Substitutions in a minibinder against the CRP-like protein Clp

Target, Clp: MSEALPPLLHPQQNHLLAALPEAVRERLYPYLEAVALPLGKVLYESGDTLRHVYFPTDSIVSLLYVMADGASAEIAVVGNEGLVGIALFMGGESTPSRAIVQSGGNAYRLLGQRLKDEFHRHTELQQLLLRYTQALLTQMSQTAVCNRHHSIDQQLCRWLLLSLDRLFGNQLIMTQELIANMLGVRREGVTEAASKLHALGVISYHRGHITVLDRPRLETLCCECYAVVKKETERLLPHSATG

Starting binder, 72 residues: MIKEYLLKELEKLRKNKDEIDPKSIIIILNFLFSAFFSKEEQKKFKEIFKELENGEITKEEAFDKVEEEVNQ

This is the structural model for those sequences.
Amino acid sequence: MSEALPPLLHPQQNHLLAALPEAVRERLYPYLEAVALPLGKVLYESGDTLRHVYFPTDSIVSLLYVMADGASAEIAVVGNEGLVGIALFMGGESTPSRAIVQSGGNAYRLLGQRLKDEFHRHTELQQLLLRYTQALLTQMSQTAVCNRHHSIDQQLCRWLLLSLDRLFGNQLIMTQELIANMLGVRREGVTEAASKLHALGVISYHRGHITVLDRPRLETLCCECYAVVKKETERLLPHSATG
Amino acid sequence: MIKEYLLKELEKLRKNKDEIDPKSIIIILNFLFSAFFSKEEQKKFKEIFKELENGEITKEEAFDKVEEEVNQ
């Protein structure tokens, strides 16, 4: 089994880690551990005691609400703009969501206690993390609105665009079945919506990979929900574009 | 600072409450409060959430009760 060498991993590939004040970087970066996040890996279940926070670099983690009958629905996606493990800031030890890798890649992880200690030490870090939490809550609220009011076609467009904003490039490592689980819909609905985008030349796909070929058209086909989340994220968070 | 932050986020969610089902509101609030409150402190909110989920109170009443608890 021969795989292409991955690009060198650097903490600055995560936008929150890149935005840390220098003194905080000097104290935290030595303790960051590079980890692989393969597709489908479960980082924690609802109610688990959290030990680590994760800062994705080129992976995407889905936060899911899992129902009593085992069905699930995504409430947010987290990629290189953010972190997984918000419950570890103040007094929290657990979260009511499952975290599962929905696009394979890498992350840095950090013992939660180290982040908590820095959170209490630094006003700039506090404000950064609280602004991220605010942006994440907007995403969660808008996902709930979208799921209630918009077609599967529009939900797929929003999901793809939010995912692309959290990655470098135009390719996602995921399956249609995983997307269906994330959107809380039948796989056949995702297959139909994806086929429409494929026929329009907006995406291509084959086993485990989706490539977005025409992002401007994808944005045109989407409902307003993507723009609402993007605008709030850009207002609150450090620069997330290539710049 | 934390209290003011929470009240601001609660107000944003309340303004959208008619577009969001009660279960999703509970999920979002549980997520938010898990970051800032101990398990013991969360008991008060969880009772309110049970009432909302069971249809015993309205969304508006739930937000009123939640805001009252945050202010204490």

The site on Clp combined a hydrophobic helical face (Leu130, Leu137, Met140), a neighbouring patch around Ile86 and Met90, and strand residues Leu63, Tyr65 and Ile75. Polar residues such as Gln134, Arg148 and Glu232 bordered it. The binder met this surface mainly with its first two helices.

All structures and outcomes here were computed, and none was checked by experiment. Each step changed three binder residues in the best design so far, which I call the reference.

Step 1 changed leucine 13 to isoleucine, serine 24 to aspartate and phenylalanine 36 to isoleucine. The mutant was predicted to bind about as avidly as the reference. In helix 2, the smaller Ile36 kept target Met90 but lost Leu130, while binder Tyr5 gained contact with Met90. Asp24 settled against target Ala144, and position 13 in helix 1 stayed marginal. Nothing was carried forward.

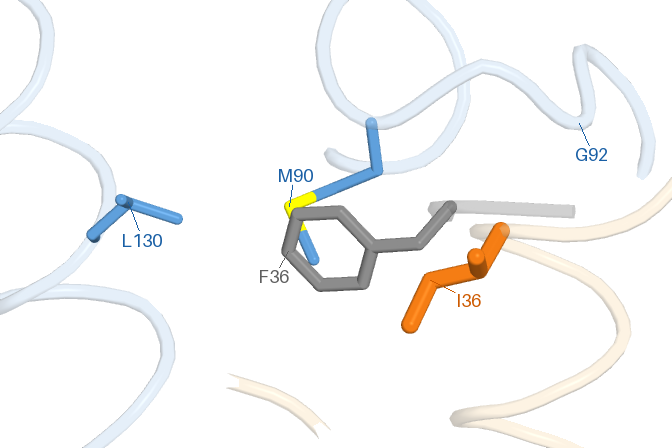
Phenylalanine 36 to isoleucine, with the old side chain gray, the new one orange, and target Met90, Gly92 and Leu130 blue. Here and below, any dashes link polar atoms that lie close in one sampled model; the text goes by what most predictions agree on, which may be fewer bonds.

Step 2 changed glutamate 9 to glutamine, lysine 12 to arginine and asparagine 30 to aspartate. By the model's reckoning this was a stronger binder, and it became the reference. In helix 1, Gln9 added a hydrogen bond to target Gln134. Arg12 preserved the salt bridge to target Glu232 and bonded to Thr138, despite lying near the positive Arg235. Asp30 in helix 2 still rested on target Pro96. The new hydrogen bonds plausibly helped, though no substitution was tested alone.

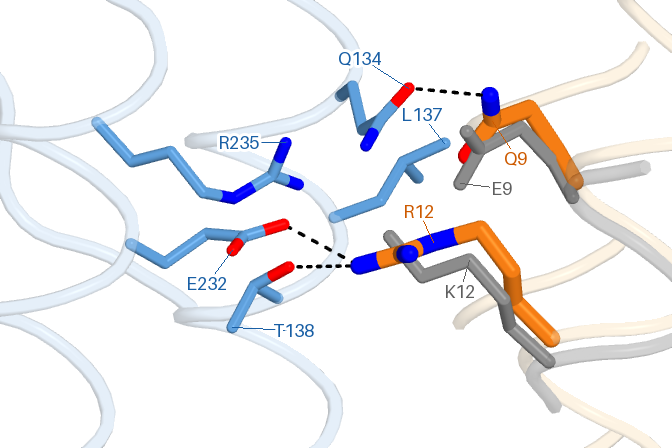
Lysine 12 to arginine and glutamate 9 to glutamine, with target Gln134, Thr138, Glu232 and Arg235.

Step 3 changed tyrosine 5 to tryptophan, lysine 23 to methionine and lysine 39 to arginine. The variant was expected to roughly equal the reference in binding and was not kept. Trp5 in helix 1 lay against target Leu130, Thr133 and Gln134 without the tyrosine's hydrogen bonding. Arg39 in helix 3 gained a salt bridge to target Glu93 and a hydrogen bond to Thr49, while Met23 in helix 2 only grazed the surface. Gains and losses may have cancelled.

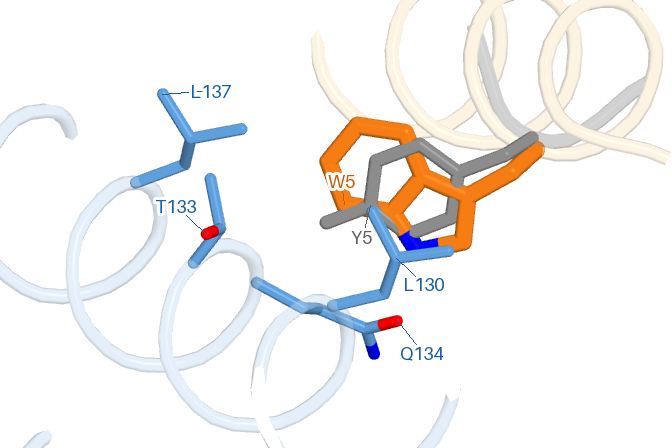
Tyrosine 5 to tryptophan, with target Leu130, Thr133, Gln134 and Leu137.

Step 4 changed isoleucine 20 to glycine, serine 34 to lysine and phenylalanine 37 to methionine. Together they made predicted binding far weaker. Ile20, in the loop after helix 1, had covered target Ser141 and Val145. Glycine gave that up and probably loosened the loop. Lys34 in helix 2 met target Pro96, which binder Asp30 lost, and loop position 37 remained peripheral.

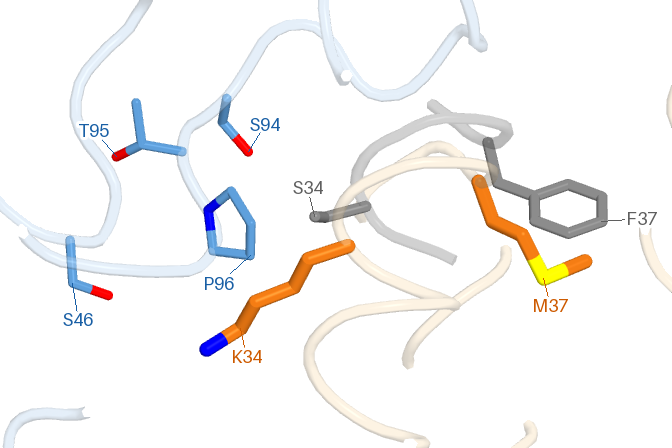
Serine 34 to lysine and phenylalanine 37 to methionine, with target Ser94, Thr95 and Pro96.

Step 5 changed glutamine 9 to glutamate, isoleucine 28 to tyrosine and phenylalanine 36 to isoleucine. This yielded a much looser binder in the prediction, with no reliable placement on Clp. Ile28 in helix 2 had sat against target Met140 and Ser141, where a tyrosine ring may not fit. That was the likeliest cause, since Glu9 and Ile36 had been tolerated together in step 1.

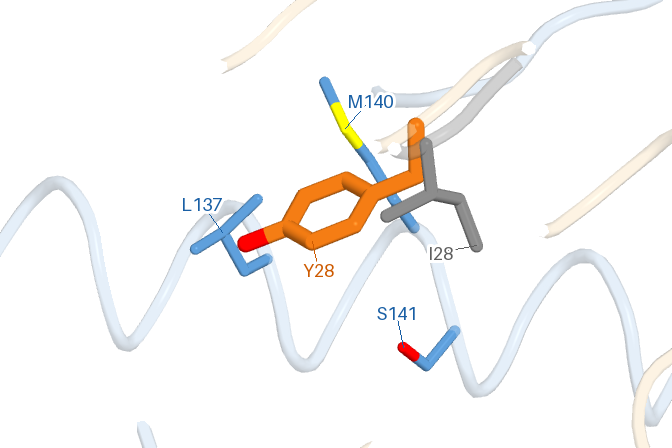
Isoleucine 28 to tyrosine, overlaid on the reference pose, with target Leu137, Met140 and Ser141.

Step 6 changed isoleucine 2 to alanine, lysine 23 to tyrosine and leucine 32 to asparagine. The mutant was predicted to bind far less avidly, and its position was uncertain. Ile2 in helix 1 and Lys23 had made little contact, whereas Leu32 in helix 2 had leaned on target Leu137. A polar amide would probably suit that greasy spot poorly.

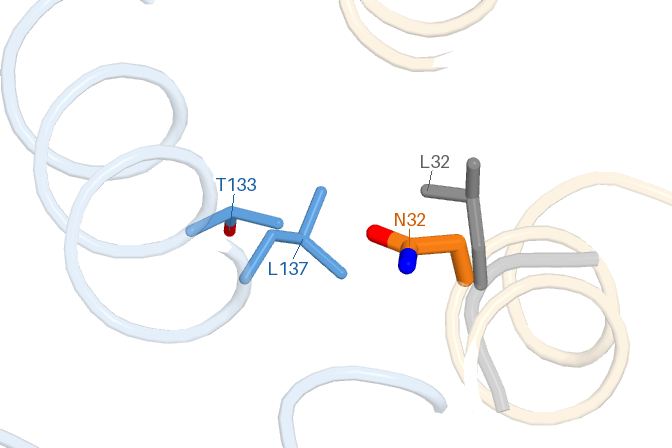
Leucine 32 to asparagine, overlaid on the reference pose, with target Thr133 and Leu137.

Step 7 changed arginine 12 to tyrosine, leucine 13 to phenylalanine and lysine 39 to glutamate. The model judged this a much weaker binder and could not dock it with confidence. Tyrosine could not replace the salt bridge to target Glu232, and two adjacent rings may have crowded helix 1, but there were no dependable contacts to settle the cause.

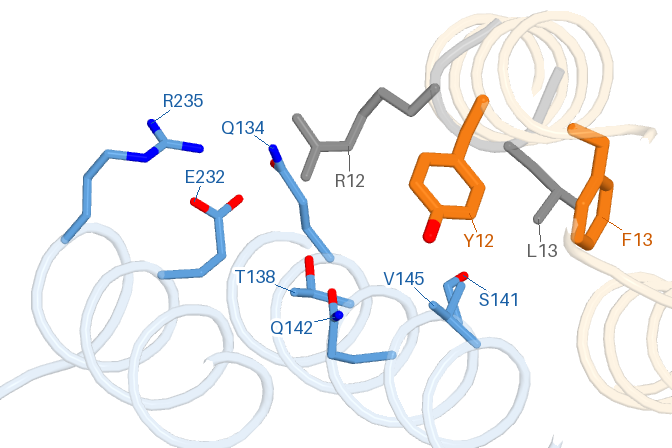
Arginine 12 to tyrosine and leucine 13 to phenylalanine, with target Thr138, Ser141, Val145 and Glu232.

Step 8 changed glutamine 9 to arginine, arginine 12 to proline and phenylalanine 36 to tyrosine. The variant was expected to fall far short of the reference in binding. No trustworthy arrangement emerged. Proline removed the side chain that had bonded to target Thr138 and Glu232 and, lacking a backbone amide hydrogen, may have disrupted helix 1.

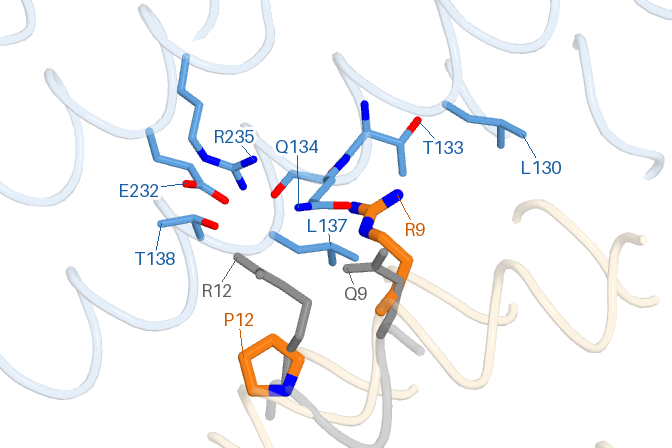
Glutamine 9 to arginine and arginine 12 to proline, overlaid on the reference pose, with target Gln134, Leu137, Thr138 and Glu232.

Step 9 changed tyrosine 5 to phenylalanine, isoleucine 20 to serine and phenylalanine 31 to tryptophan. These substitutions weakened the computed binding. Trp31 in helix 2 spread across more of the target and bonded to its Ser97, but left its Leu63. Phe5 lost the tyrosine's hydrogen bonding, Ser20 let go of the surface, and binder Glu19 lost its bonds to target His149. The losses apparently outweighed anything the larger ring offered.

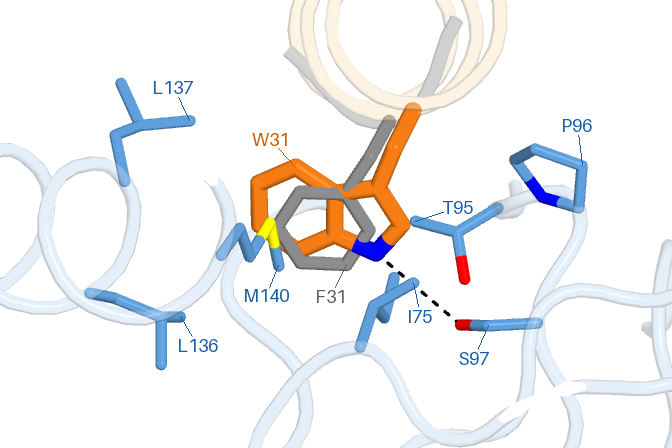
Phenylalanine 31 to tryptophan, with target Ile75, Pro96, Ser97, Leu136 and Met140.

Step 10 changed arginine 12 to leucine, aspartate 30 to threonine and phenylalanine 36 to isoleucine. The result was modelled as about equivalent to the reference, which stayed. Leu12 still touched target Gln134 but gave up Thr138 and Glu232, so the salt bridge seemed dispensable, perhaps because repulsion from target Arg235 went too. Thr30 kept target Pro96, and with Ile36 present, binder Tyr5 again reached target Met90.

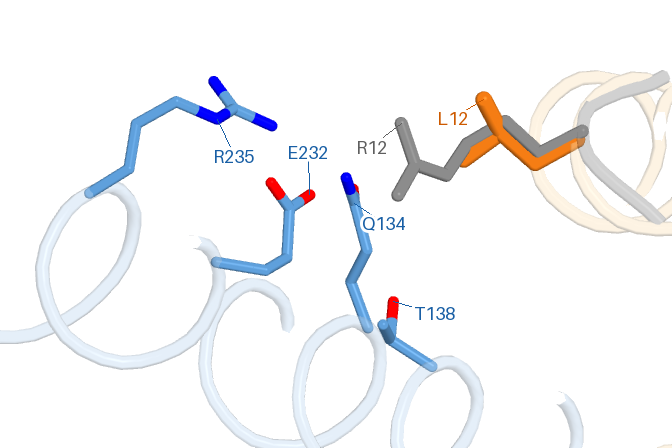
Arginine 12 to leucine, with target Gln134, Thr138, Glu232 and Arg235.

Step 11 changed tyrosine 5 to methionine, phenylalanine 31 to valine and alanine 35 to tryptophan. The mutant was predicted to bind less avidly. Val31 lost target Leu63, Ile86, Pro96 and Leu136, though it picked up Tyr65 and Ile75. Trp35, a helical turn along, reached target Leu136 and Met140, and Met5 made no hydrogen bond. Relocating the ring may have unsettled helix 2, since binder Ile27 and Ile28 also shed contacts.

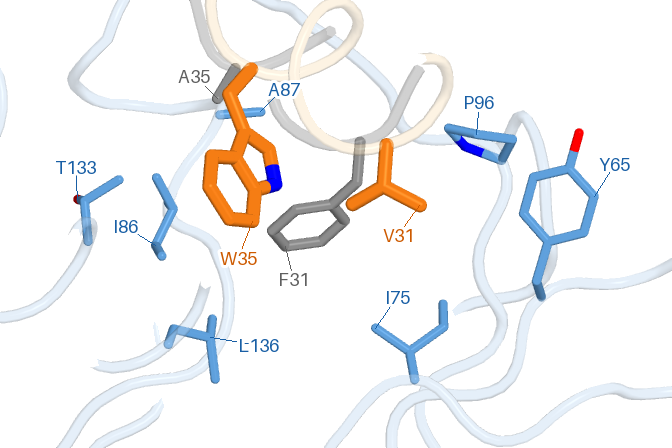
Alanine 35 to tryptophan and phenylalanine 31 to valine, with target Tyr65, Ile75, Ile86 and Leu136.

Step 12 changed glutamine 9 to leucine, aspartate 18 to tryptophan and phenylalanine 36 to tryptophan. By the model's estimate this was a far weaker binder. Leu9 kept its packing but could not bond to target Gln134. Trp18, at the end of helix 1, met target Val145 and Glu224 but lost the backbone bond to Arg148. Binder Arg12 and Glu19 also lost hydrogen bonds, while Trp36 stayed on target Met90. Extra hydrophobic bulk seemed a poor trade for those polar links.

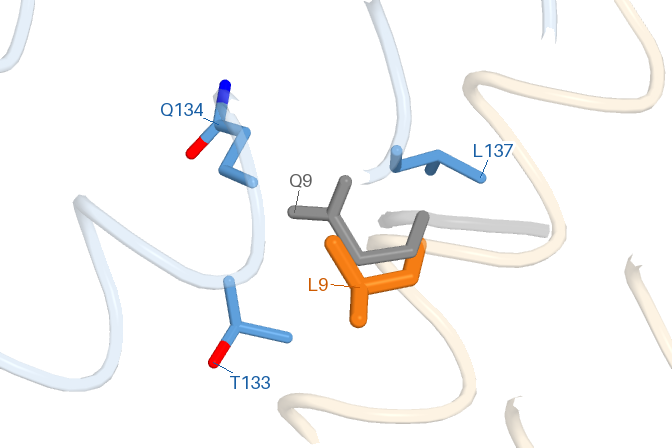
Glutamine 9 to leucine, with target Thr133, Gln134 and Leu137.

Step 13 changed tyrosine 5 to tryptophan, phenylalanine 36 to isoleucine and glutamate 47 to lysine. The variant was expected to surpass the reference in binding, and replaced it. Trp5 now nestled among target Met90, Leu130, Thr133 and Leu137 and hydrogen-bonded to the Leu130 backbone. Ile36 kept target Met90. Neither substitution had accompanied a gain without the other, suggesting that the smaller residue 36 made room for the indole. Lys47 in helix 3 had no stable contact, though an indirect contribution remained possible.

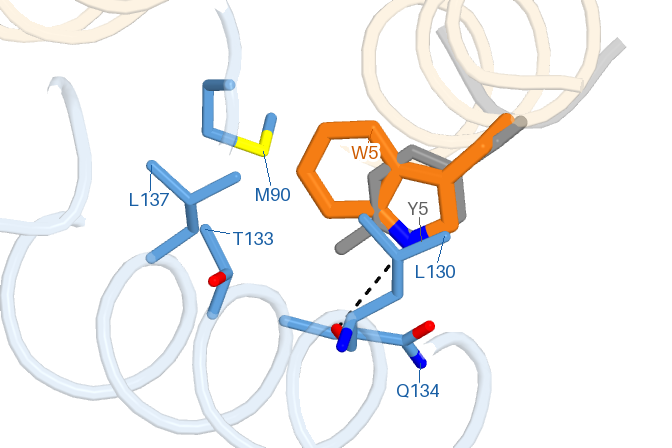
Tyrosine 5 to tryptophan, with target Met90, Leu130, Thr133 and Leu137.

Step 14 changed aspartate 30 to glutamine, leucine 32 to serine and isoleucine 36 to valine. These made predicted binding weaker. Gln30 lacked the hydrogen bond to target Tyr65 that Asp30 made in the new reference. The shorter Ser32 and Val36 only brushed target Leu137 and Met90 respectively, so helix 2 probably fitted less snugly.

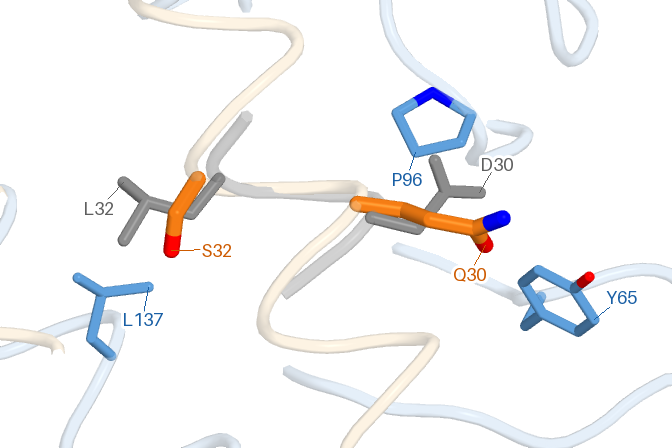
Aspartate 30 to glutamine and leucine 32 to serine, with target Tyr65, Pro96 and Leu137.

Step 15 changed arginine 14 to asparagine, lysine 23 to glutamate and phenylalanine 31 to tyrosine. This yielded a binder computed to be on a par with the reference, and it was not kept. Tyr31 held most of the phenylalanine's contacts, trading target Leu136 for Thr95, Pro96 and Ser97. Glu23 lost target Met67, and position 14 in helix 1 had no steady partner either way.

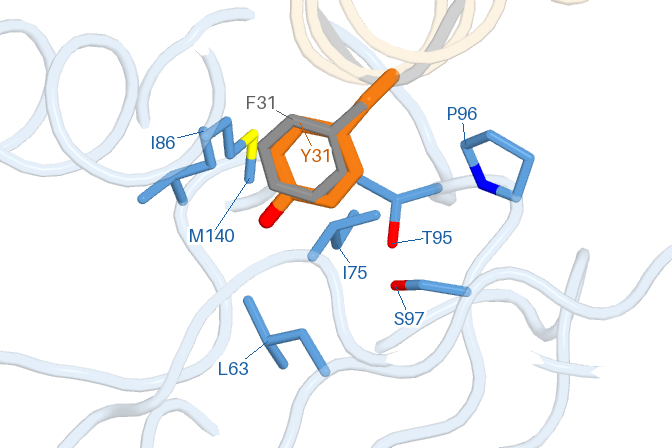
Phenylalanine 31 to tyrosine, with target Leu63, Ile75, Ile86, Ser97 and Met140.

The best design overall came from step 13 and carried Trp5, Gln9, Arg12, Asp30, Ile36 and Lys47. It was predicted to bind better than the start, with a confidently modelled interface.

Its sequence: MIKEWLLKQLERLRKNKDEIDPKSIIIILDFLFSAIFSKEEQKKFKKIFKELENGEITKEEAFDKVEEEVNQ

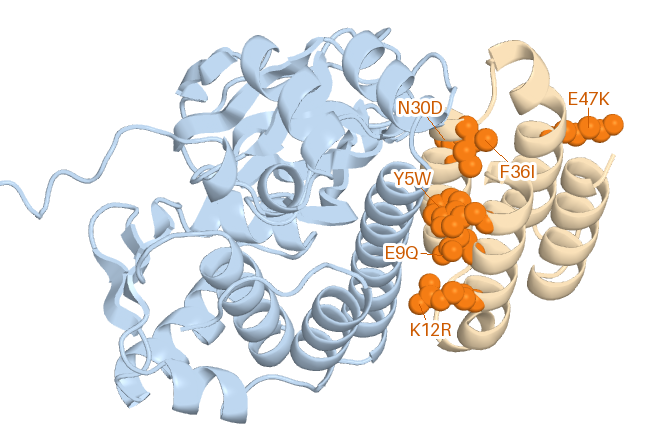
The final complex, with Clp pale blue, the binder pale orange and the changed side chains as orange spheres.

For this target, the predictions favored a hydrophobic centre: phenylalanine or tyrosine at binder position 31, aliphatic Ile28 and Leu32 against target Met140 and Leu137, and Trp5 paired with Ile36 around target Met90. At the edges they favored binder Ile20 in the loop and hydrogen bonds from Gln9, Asp18 and Glu19, while Arg12 and Asp30 fitted well but looked replaceable. They disfavored variants with small or polar residues at 20 or 32, tyrosine at 28, proline in helix 1, added aromatic bulk at 12, 13 or 18, or the ring moved from 31 to 35. Because substitutions came in groups, each of these preferences remains an inference.